# Fitting a nanobody to a DUF2442 domain

The surface covered by this nanobody centres on a short β-strand, with aromatic side chains and a helix on one side and acidic residues nearby. It belongs to a DUF2442 domain-containing protein from Gammaproteobacteria.

Target sequence: MVITVKAAKYLENYRLSLVFDSGESGHVDLQDLVFKYDAASPLRDINYFKTFRLDEWATVIWDCGFDVSPETLYERATGKRVNWLQ

Starting nanobody sequence: QVQLQESGGGLVQPGGSLRLSCAASGFTVSKAVMGWFRQAPGKEREFVAASSWRRGRTNYADSVKGRFTISTDNAKNTVYLQMNSLNSGDTAVYYCAAILGVDFSDLRNPPYDYWGQGTQVTVSS

Folding the sequences together gives this model.
């Protein structure tokens, strides 16, 4: 099964509300990723964080060149695991 | 459990070629950022090449651009580094590395989470 993000909405701080093509939904907190990578440092400004978009691969992206995979978003939003070997 | 295993290193004369392999288990290389790094004796580990197969992005260090090519065989879940026109400056232990779950427009600088044990490449006359 290919997991894709159908919709994403800003909540607060570094958190998003997500709906997946499976019909499942949930909230994710991305603060740890935003502060782990220097490439994600523009996202530390909340106003910039809010500029996320969904791209043609149905993942969350920012113009600075940092992306979060739909698998990561799904696992964090639902608490379910995905099989990384498929 | 994520594992990376490099192979294909060896002794080669200047101007020669080698192909390094990195067999991955515990994840699918086509969904990851895969990179090659190298470390010569007494020097810091340095970036060589990386690819984001999900987005089709590839970066090379300036010192290897045009000579090295990163590629995959998805059926074998293996990443390759084709090294041509080798010179003494390419002598090093080469490491395969991976990042899962995120991607970058510039693959040279992010910290890679998973590493292989390395394979020695020696270029000598």
């Amino acid at each position: 099964m290919v997991i894709t993000v159908k919709a994403a909405k800003y909540l607060e701080n570094y958190r998003l509300s997500l709906v997946f093509d499976s019909g499942e939904s949930g909230h994710v907190d991305l603060q740890d990723l935003v502060f782990k990578y220097d490439a994600a440092s523009p996202l530390r400004d909340i106003n910039y964080f809010k500029t996320f978009r969904l791209d043609e691969w149905a993942t969350v992206i920012w113009d600075c060149g940092f992306d979060v995979s739909p698998e990561t978003l799904y696992e964090r939003a639902t608490g379910k695991r995905v099989n990384w070997l498929q | 459990q994520v594992q990376l295993q490099e192979s294909g290193g060896g002794l080669v004369q200047p101007g020669g070629s080698l192909r390094l392999s990195c067999a991955a288990s515990g994840f699918t290389v086509s969904k990851a950022v895969m990179g090659w790094f190298r470390q010569a004796p007494g020097k810091e580990r340095e970036f060589v090449a990386a690819s984001s197969w999900r987005r089709g992005r590839t970066n090379y260090a300036d010192s290897v651009k045009g000579r090295f090519t990163i590629s995959t065989d998805n059926a074998k879940n293996t990443v390759y580094l084709q090294m041509n026109s080798l010179n003494s400056g390419d002598t090093a232990v080469y490491y395969c590395a991976a990042i899962l779950g995120v991607d970058f427009s510039d693959l040279r600088n992010p910290p890679y989470d998973y590493w292989g044990q390395g394979t020695q490449v020696t270029v000598s006359s």

Residues are numbered sequentially along each chain, without an antibody numbering scheme. All structures here are predicted by computer, and all outcomes are calculated from their interfaces rather than measured.

At the start, the nanobody's CDR3 loop forms backbone hydrogen bonds with target Gly65, Asp67 and Ser69, while CDR1 and CDR2 supply positively charged side chains. Each variant is compared with the template, the best design up to that point.

## 1. Positions 55 and 101

Isoleucine goes in place of Arg55 in CDR2, and asparagine in place of Gly101 in CDR3. The arginine forms salt bridges with target Asp55 and Asp67, and the glycine's backbone hydrogen-bonds to target Ser69 and Thr72.

The variant is predicted to bind far worse and yields no reliable model of the complex. Lost charge pairing or crowding at the glycine could each be responsible.

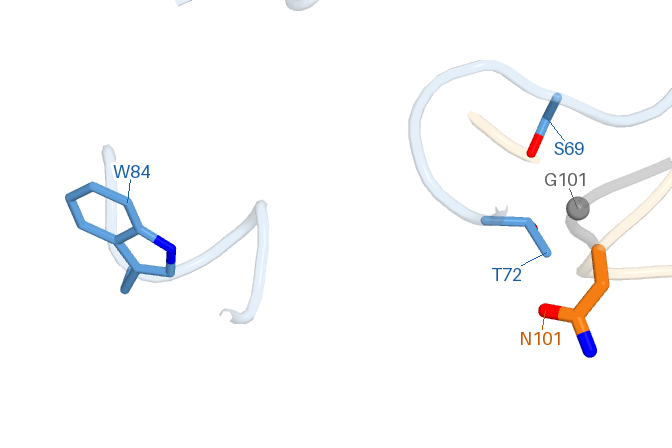
Asparagine in place of Gly101 near target Ser69, Thr72 and Trp84, with the old side chain gray, the new one orange and target residues blue. In every panel, a dashed line is a polar contact in that particular model; the text goes by what most predictions agree on, which may be fewer bonds.

## 2. Positions 55 and 104

Histidine in place of the salt-bridging Arg55 accompanies tryptophan in place of Phe104, which rests against target Tyr37, Ala39 and Phe66.

Computed binding goes down sharply, and the nanobody's placement becomes uncertain. Histidine is shorter than arginine and mostly uncharged, while tryptophan may be too bulky for this patch.

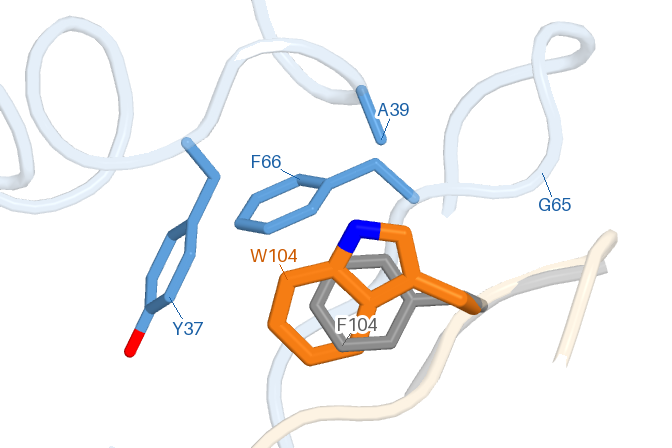
Tryptophan in place of Phe104, with target Tyr37, Ala39, Gly65 and Phe66.

## 3. Position 54

The only mutation is leucine in place of Arg54, a CDR2 residue paired with target Glu71.

It is predicted to weaken binding. The leucine lies against target Asp67, and nanobody Trp53 meets target Ser69. In this template, those contacts apparently do not repay the lost salt bridge.

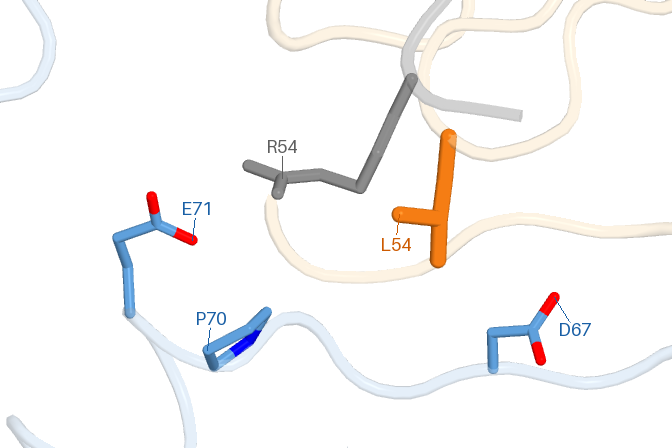
Leucine in place of Arg54, with target Asp67, Pro70 and Glu71.

## 4. Positions 26 and 103

This variant has tyrosine in place of Gly26, which grazes target Trp84 and Leu85, and isoleucine in place of Asp103. The aspartate shares a backbone hydrogen bond with target Asp67, despite their like charges.

The pair is inferior by the score. Tyr26 adds little contact. Ile103 keeps the hydrogen bond and leans on Asp67, but nanobody Arg55 no longer packs there. Any benefit from removing the charge repulsion seems to be outweighed.

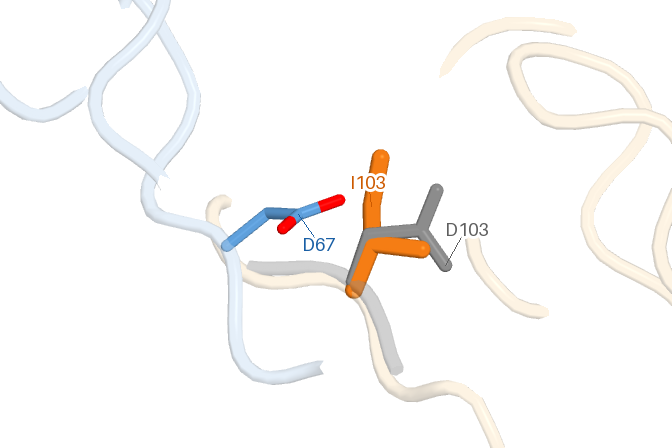
Isoleucine in place of Asp103, beside target Asp67.

## 5. Position 110

Valine is tried in place of Pro110, a CDR3 residue with no lasting contact with the target.

Computed binding is essentially unchanged, and the template stays. The valine only brushes target Ala39, while nanobody Ser105 stops packing against target Gly65, suggesting a minor adjustment at the edge of the interface.

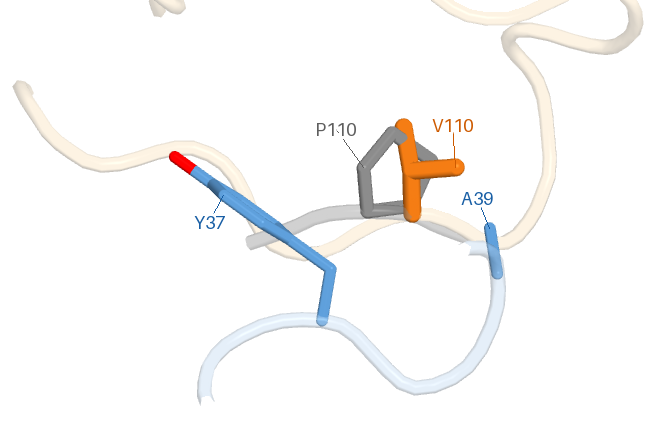
Valine in place of Pro110, with target Tyr37 and Ala39.

## 6. Position 33

Isoleucine goes in place of Val33 in CDR1, which has no consistent contact with the target.

This mutation is predicted to strengthen binding and enters the template. Ile33 also stays clear of the target, but CDR3's contacts shift. Nanobody Ile99 and Pro110 now meet target Tyr37, and Pro111 meets target Lys36, while hydrogen bonds to target Gly65 and Thr72 are lost. The extra methylene group probably acts indirectly, by altering how the loop sits.

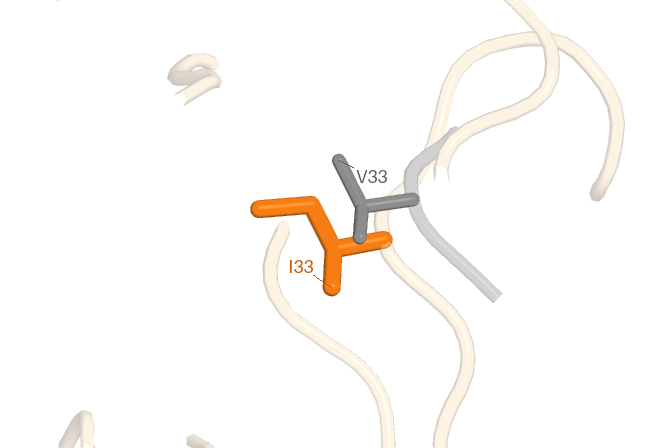
Isoleucine in place of Val33, with no target residue close enough to draw.

## 7. Position 111

Here valine stands in place of Pro111, which lies against target Lys36 and Tyr37.

The variant is predicted to bind about as well as the template and is not adopted. Val111 scarcely reaches Tyr37, and nanobody Pro110 loses that contact. New hydrogen bonds to target Tyr37, Cys64 and Thr72 may compensate.

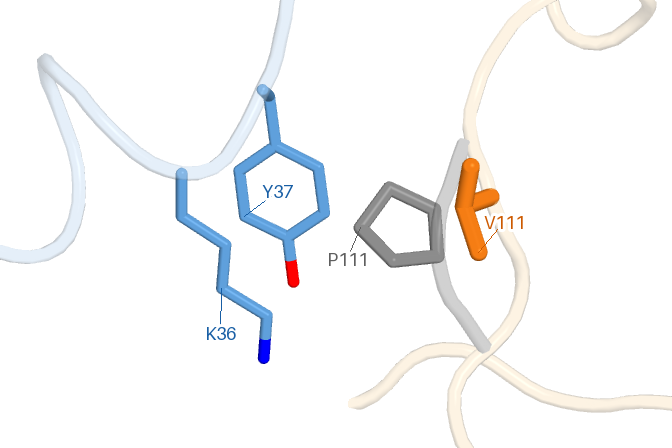
Valine in place of Pro111, with target Lys36 and Tyr37.

## 8. Positions 54 and 110

Glutamine in place of Arg54 is combined with leucine in place of Pro110. In the current template, the arginine pairs with target Asp67 and the proline touches target Tyr37.

Computed binding goes down. Gln54 hydrogen-bonds to target Asp55 and contacts Thr59 and Asp67, but nanobody Arg55 loses its salt bridge to Asp55. Leu110 makes only glancing contact. The new interactions seem insufficient to replace the old, though neither mutation is isolated.

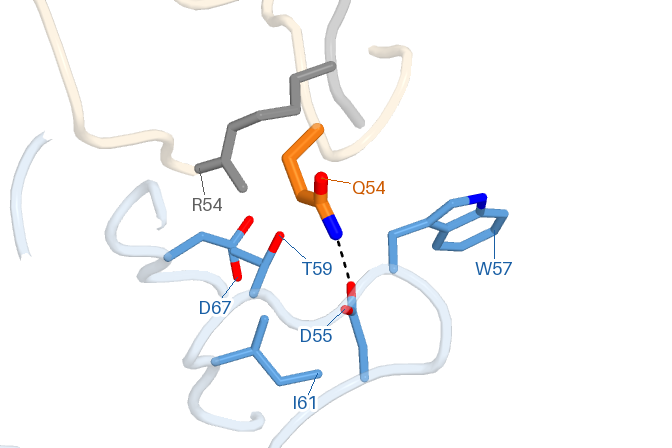
Glutamine in place of Arg54, with the old binder laid onto the new pose and target Asp55, Trp57, Thr59, Ile61 and Asp67 drawn.

## 9. Positions 54 and 104

Leucine goes in place of both Arg54, the partner of target Asp67, and Phe104, on the patch formed by target Tyr37, Ala39 and Phe66.

The variant is superior by the score and becomes the template. Leu104 keeps the same neighbours, and Leu54 settles against target Thr59 and Asp67. Nanobody Arg55 trades its salt bridge with target Asp55 for a hydrogen bond to the backbone of target Trp62. Nanobody Trp53 reaches target Ser69, while Thr28 loses its hydrogen bonds to target Trp84.

Leu54 alone lowered computed binding in variant 3, so the gain may come from Leu104, from the Ile33 background or from their combination with Leu54.

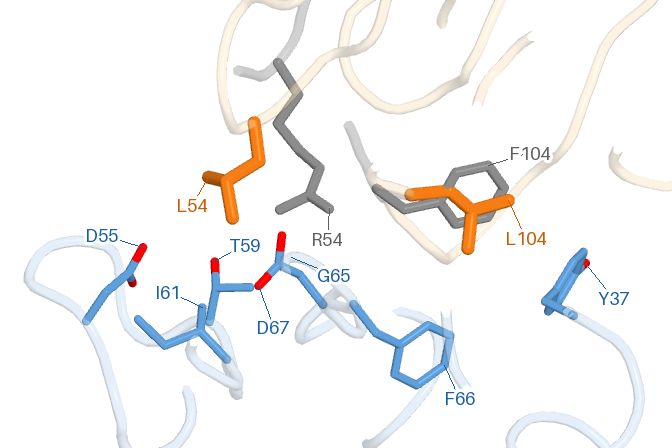
Leucines in place of Phe104 and Arg54, with target Tyr37, Asp55, Thr59, Ile61, Gly65, Phe66 and Asp67.

## 10. Positions 31 and 105

The mutations are threonine in place of Lys31 and aspartate in place of Ser105. The lysine pairs with target Glu71 and lies against target Trp84, whereas the serine only skims the target.

Together they are predicted to weaken binding. Thr31 hydrogen-bonds to Glu71 and touches target Ser69, but it lacks the charge and no longer reaches Trp84, a plausible cost. Asp105 gains no contact and brings negative charge toward an acidic protein.

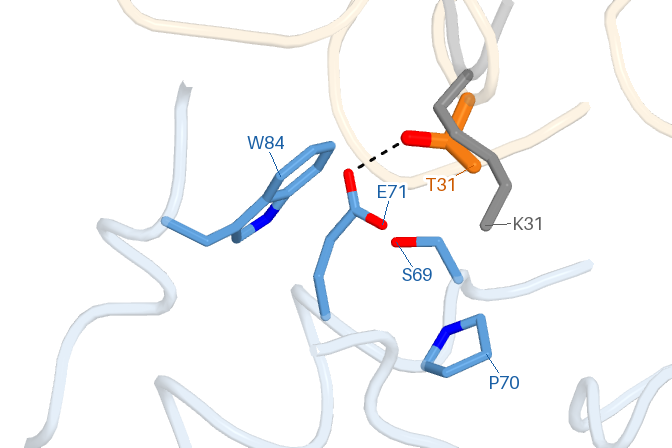
Threonine in place of Lys31, with target Ser69, Pro70, Glu71 and Trp84.

## 11. Positions 103 and 105

Alanine in place of Asp103, which adjoins target Asp67, comes with valine in place of Ser105, loosely placed near target Cys64 and Gly65.

This variant is far inferior by the score, with no dependable bound structure. The side chains may help shape the loop that follows the target strand, but there are no contacts to confirm this.

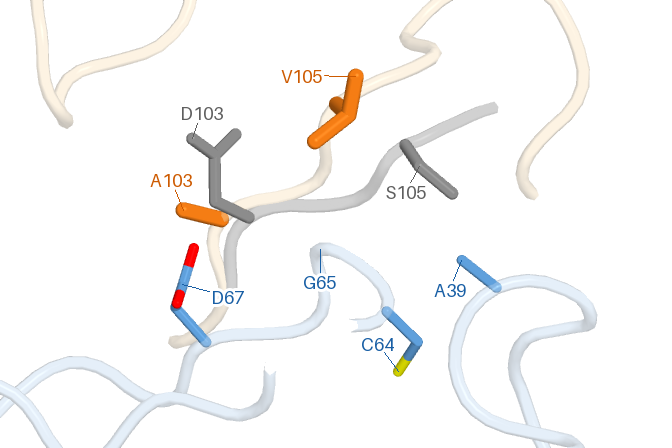
Alanine in place of Asp103 and valine in place of Ser105, with target Ala39, Cys64, Gly65 and Asp67.

## 12. Positions 54 and 113

Isoleucine is put in place of Leu54, which contacts target Thr59 and Asp67, and threonine in place of Asp113, which forms a salt bridge with target Lys36.

Computed binding falls steeply, and no trustworthy complex emerges. Threonine cannot supply the charge, and isoleucine's branching next to the backbone may fit poorly.

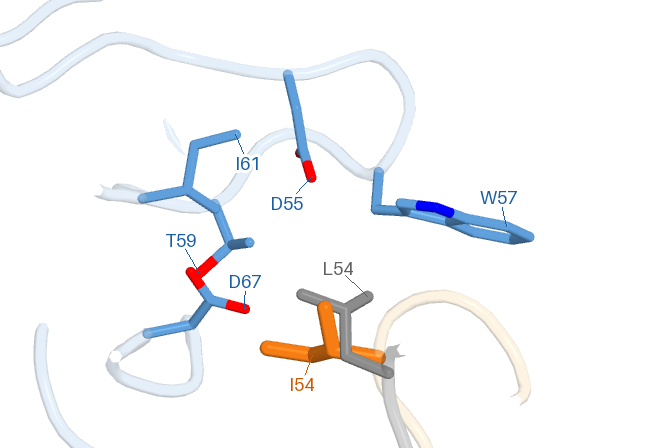
Isoleucine in place of Leu54, with target Asp55, Trp57, Thr59, Ile61 and Asp67.

## 13. Positions 103 and 104

Histidine goes in place of Asp103, beside target Asp67, and valine in place of Leu104, against target Tyr37, Ala39 and Phe66.

The variant is predicted to bind much worse, and its position on the target is unresolved. Valine may be too short for the patch, or histidine may disturb the backbone pairing.

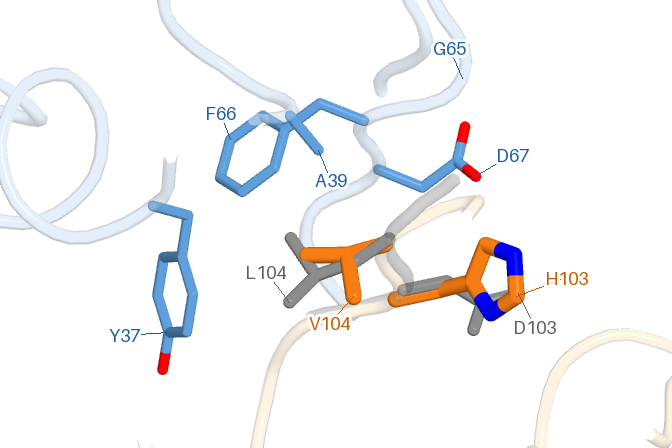
Valine in place of Leu104 and histidine in place of Asp103, with target Tyr37, Ala39, Gly65, Phe66 and Asp67.

## 14. Positions 27 and 101

This variant carries tyrosine in place of Phe27, which rests on target Trp84, and leucine in place of Gly101, which hydrogen-bonds to target Ser69 and Thr72.

Computed binding goes down by a wide margin. Both positions keep their contacts, and Leu101 adds packing against Thr72, although nanobody Leu104 leaves target Ala39 and Arg55 leaves target Gly65. The contacts do not explain so large a drop. Strain from replacing glycine is one possibility, consistent with variant 1.

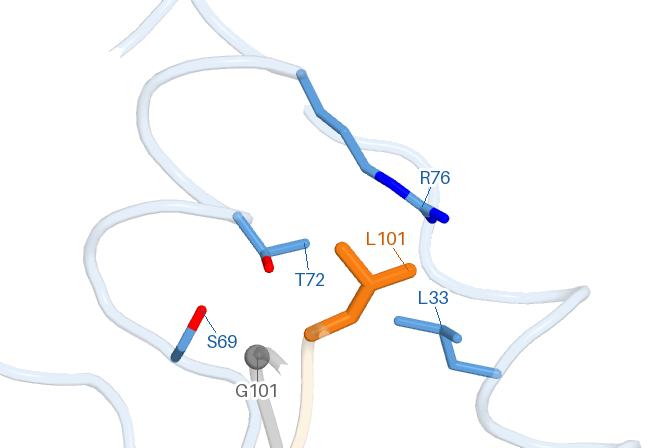
Leucine in place of Gly101, with target Leu33, Ser69, Thr72 and Arg76.

## 15. Positions 105 and 106

Glycine in place of Ser105 is paired with tryptophan in place of Asp106. Both original residues make only faint contact near target Ala39.

The mutations are predicted to weaken binding greatly, leaving no credible bound arrangement. Added flexibility or bulk may upset the shape of CDR3.

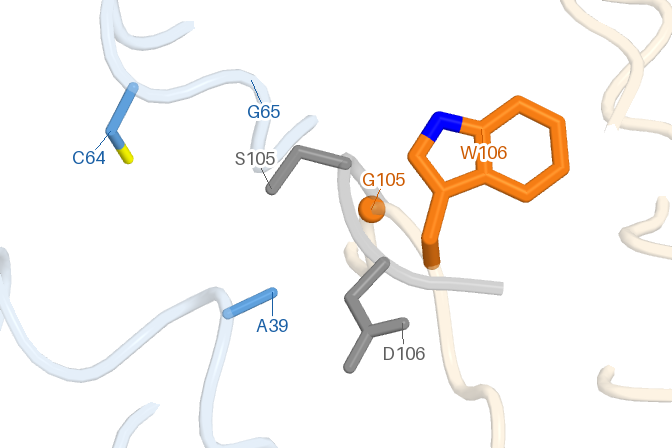
Glycine in place of Ser105 and tryptophan in place of Asp106, with the variant laid onto the earlier design's pose and target Ala39, Cys64 and Gly65 drawn.

## 16. Positions 27 and 102

Serine goes in place of Phe27, the neighbour of target Trp84, and isoleucine in place of Val102, which sits against target Tyr37 and Phe66.

Computed binding goes up, and both mutations are kept. Ser27 gives up Trp84 and just grazes target Leu85. Ile102 retains both aromatic partners and also reaches target Val68. Fuller hydrophobic packing is a likely explanation, although the serine may contribute.

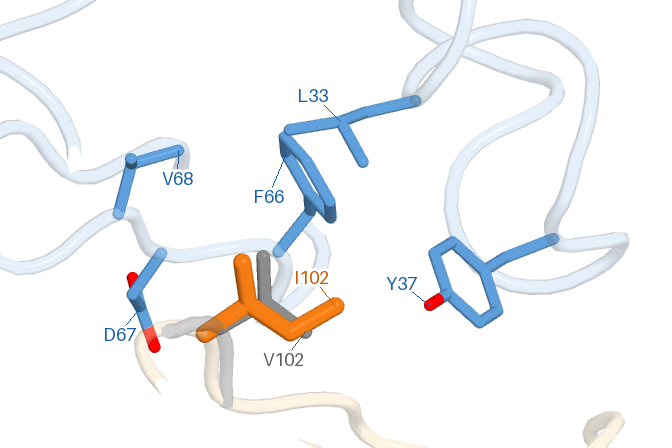
Isoleucine in place of Val102, with target Leu33, Tyr37, Phe66, Asp67 and Val68.

## What the target wants from a binder

Variant 16 is the best design overall, carrying Ser27, Ile33, Leu54, Ile102 and Leu104. It is predicted to bind far better than the starting nanobody, and its interface is modelled with confidence.

Final nanobody sequence: QVQLQESGGGLVQPGGSLRLSCAASGSTVSKAIMGWFRQAPGKEREFVAASSWLRGRTNYADSVKGRFTISTDNAKNTVYLQMNSLNSGDTAVYYCAAILGIDLSDLRNPPYDYWGQGTQVTVSS

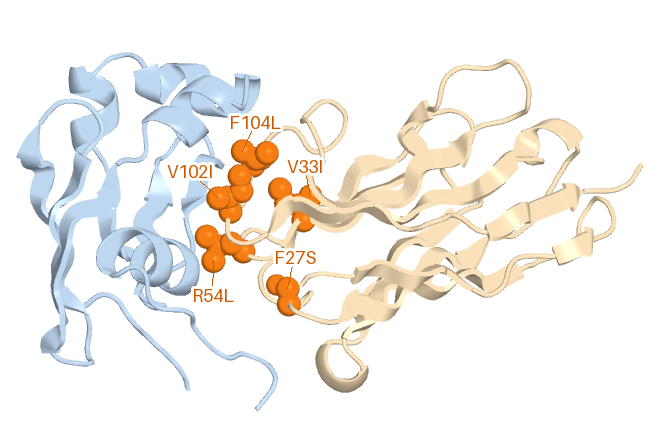
The final complex, with the target pale blue, the nanobody pale orange and the side chains that differ from the start as orange spheres.

The predictions favor a CDR3 whose backbone at Gly101 and Asp103 pairs with target Ser69 and Asp67. Medium-sized aliphatic side chains, Ile102 and Leu104, cover target Tyr37 and Phe66, and Ile33 appears to help indirectly. Around this core, the favored design keeps complementary charges: nanobody Lys31 with target Glu71, Arg55 with target Asp67, and Asp113 with target Lys36. Leucine at nanobody position 54 depends on its context, while positions 110 and 111 each tolerate valine without gain.

The predictions argue against losing those charge pairs, adding a side chain at Gly101, putting tryptophan or valine at 104, or replacing Asp103 or Ser105, even though Asp103 faces a like charge. These cautions all come from paired mutations, so the share of each individual change remains uncertain.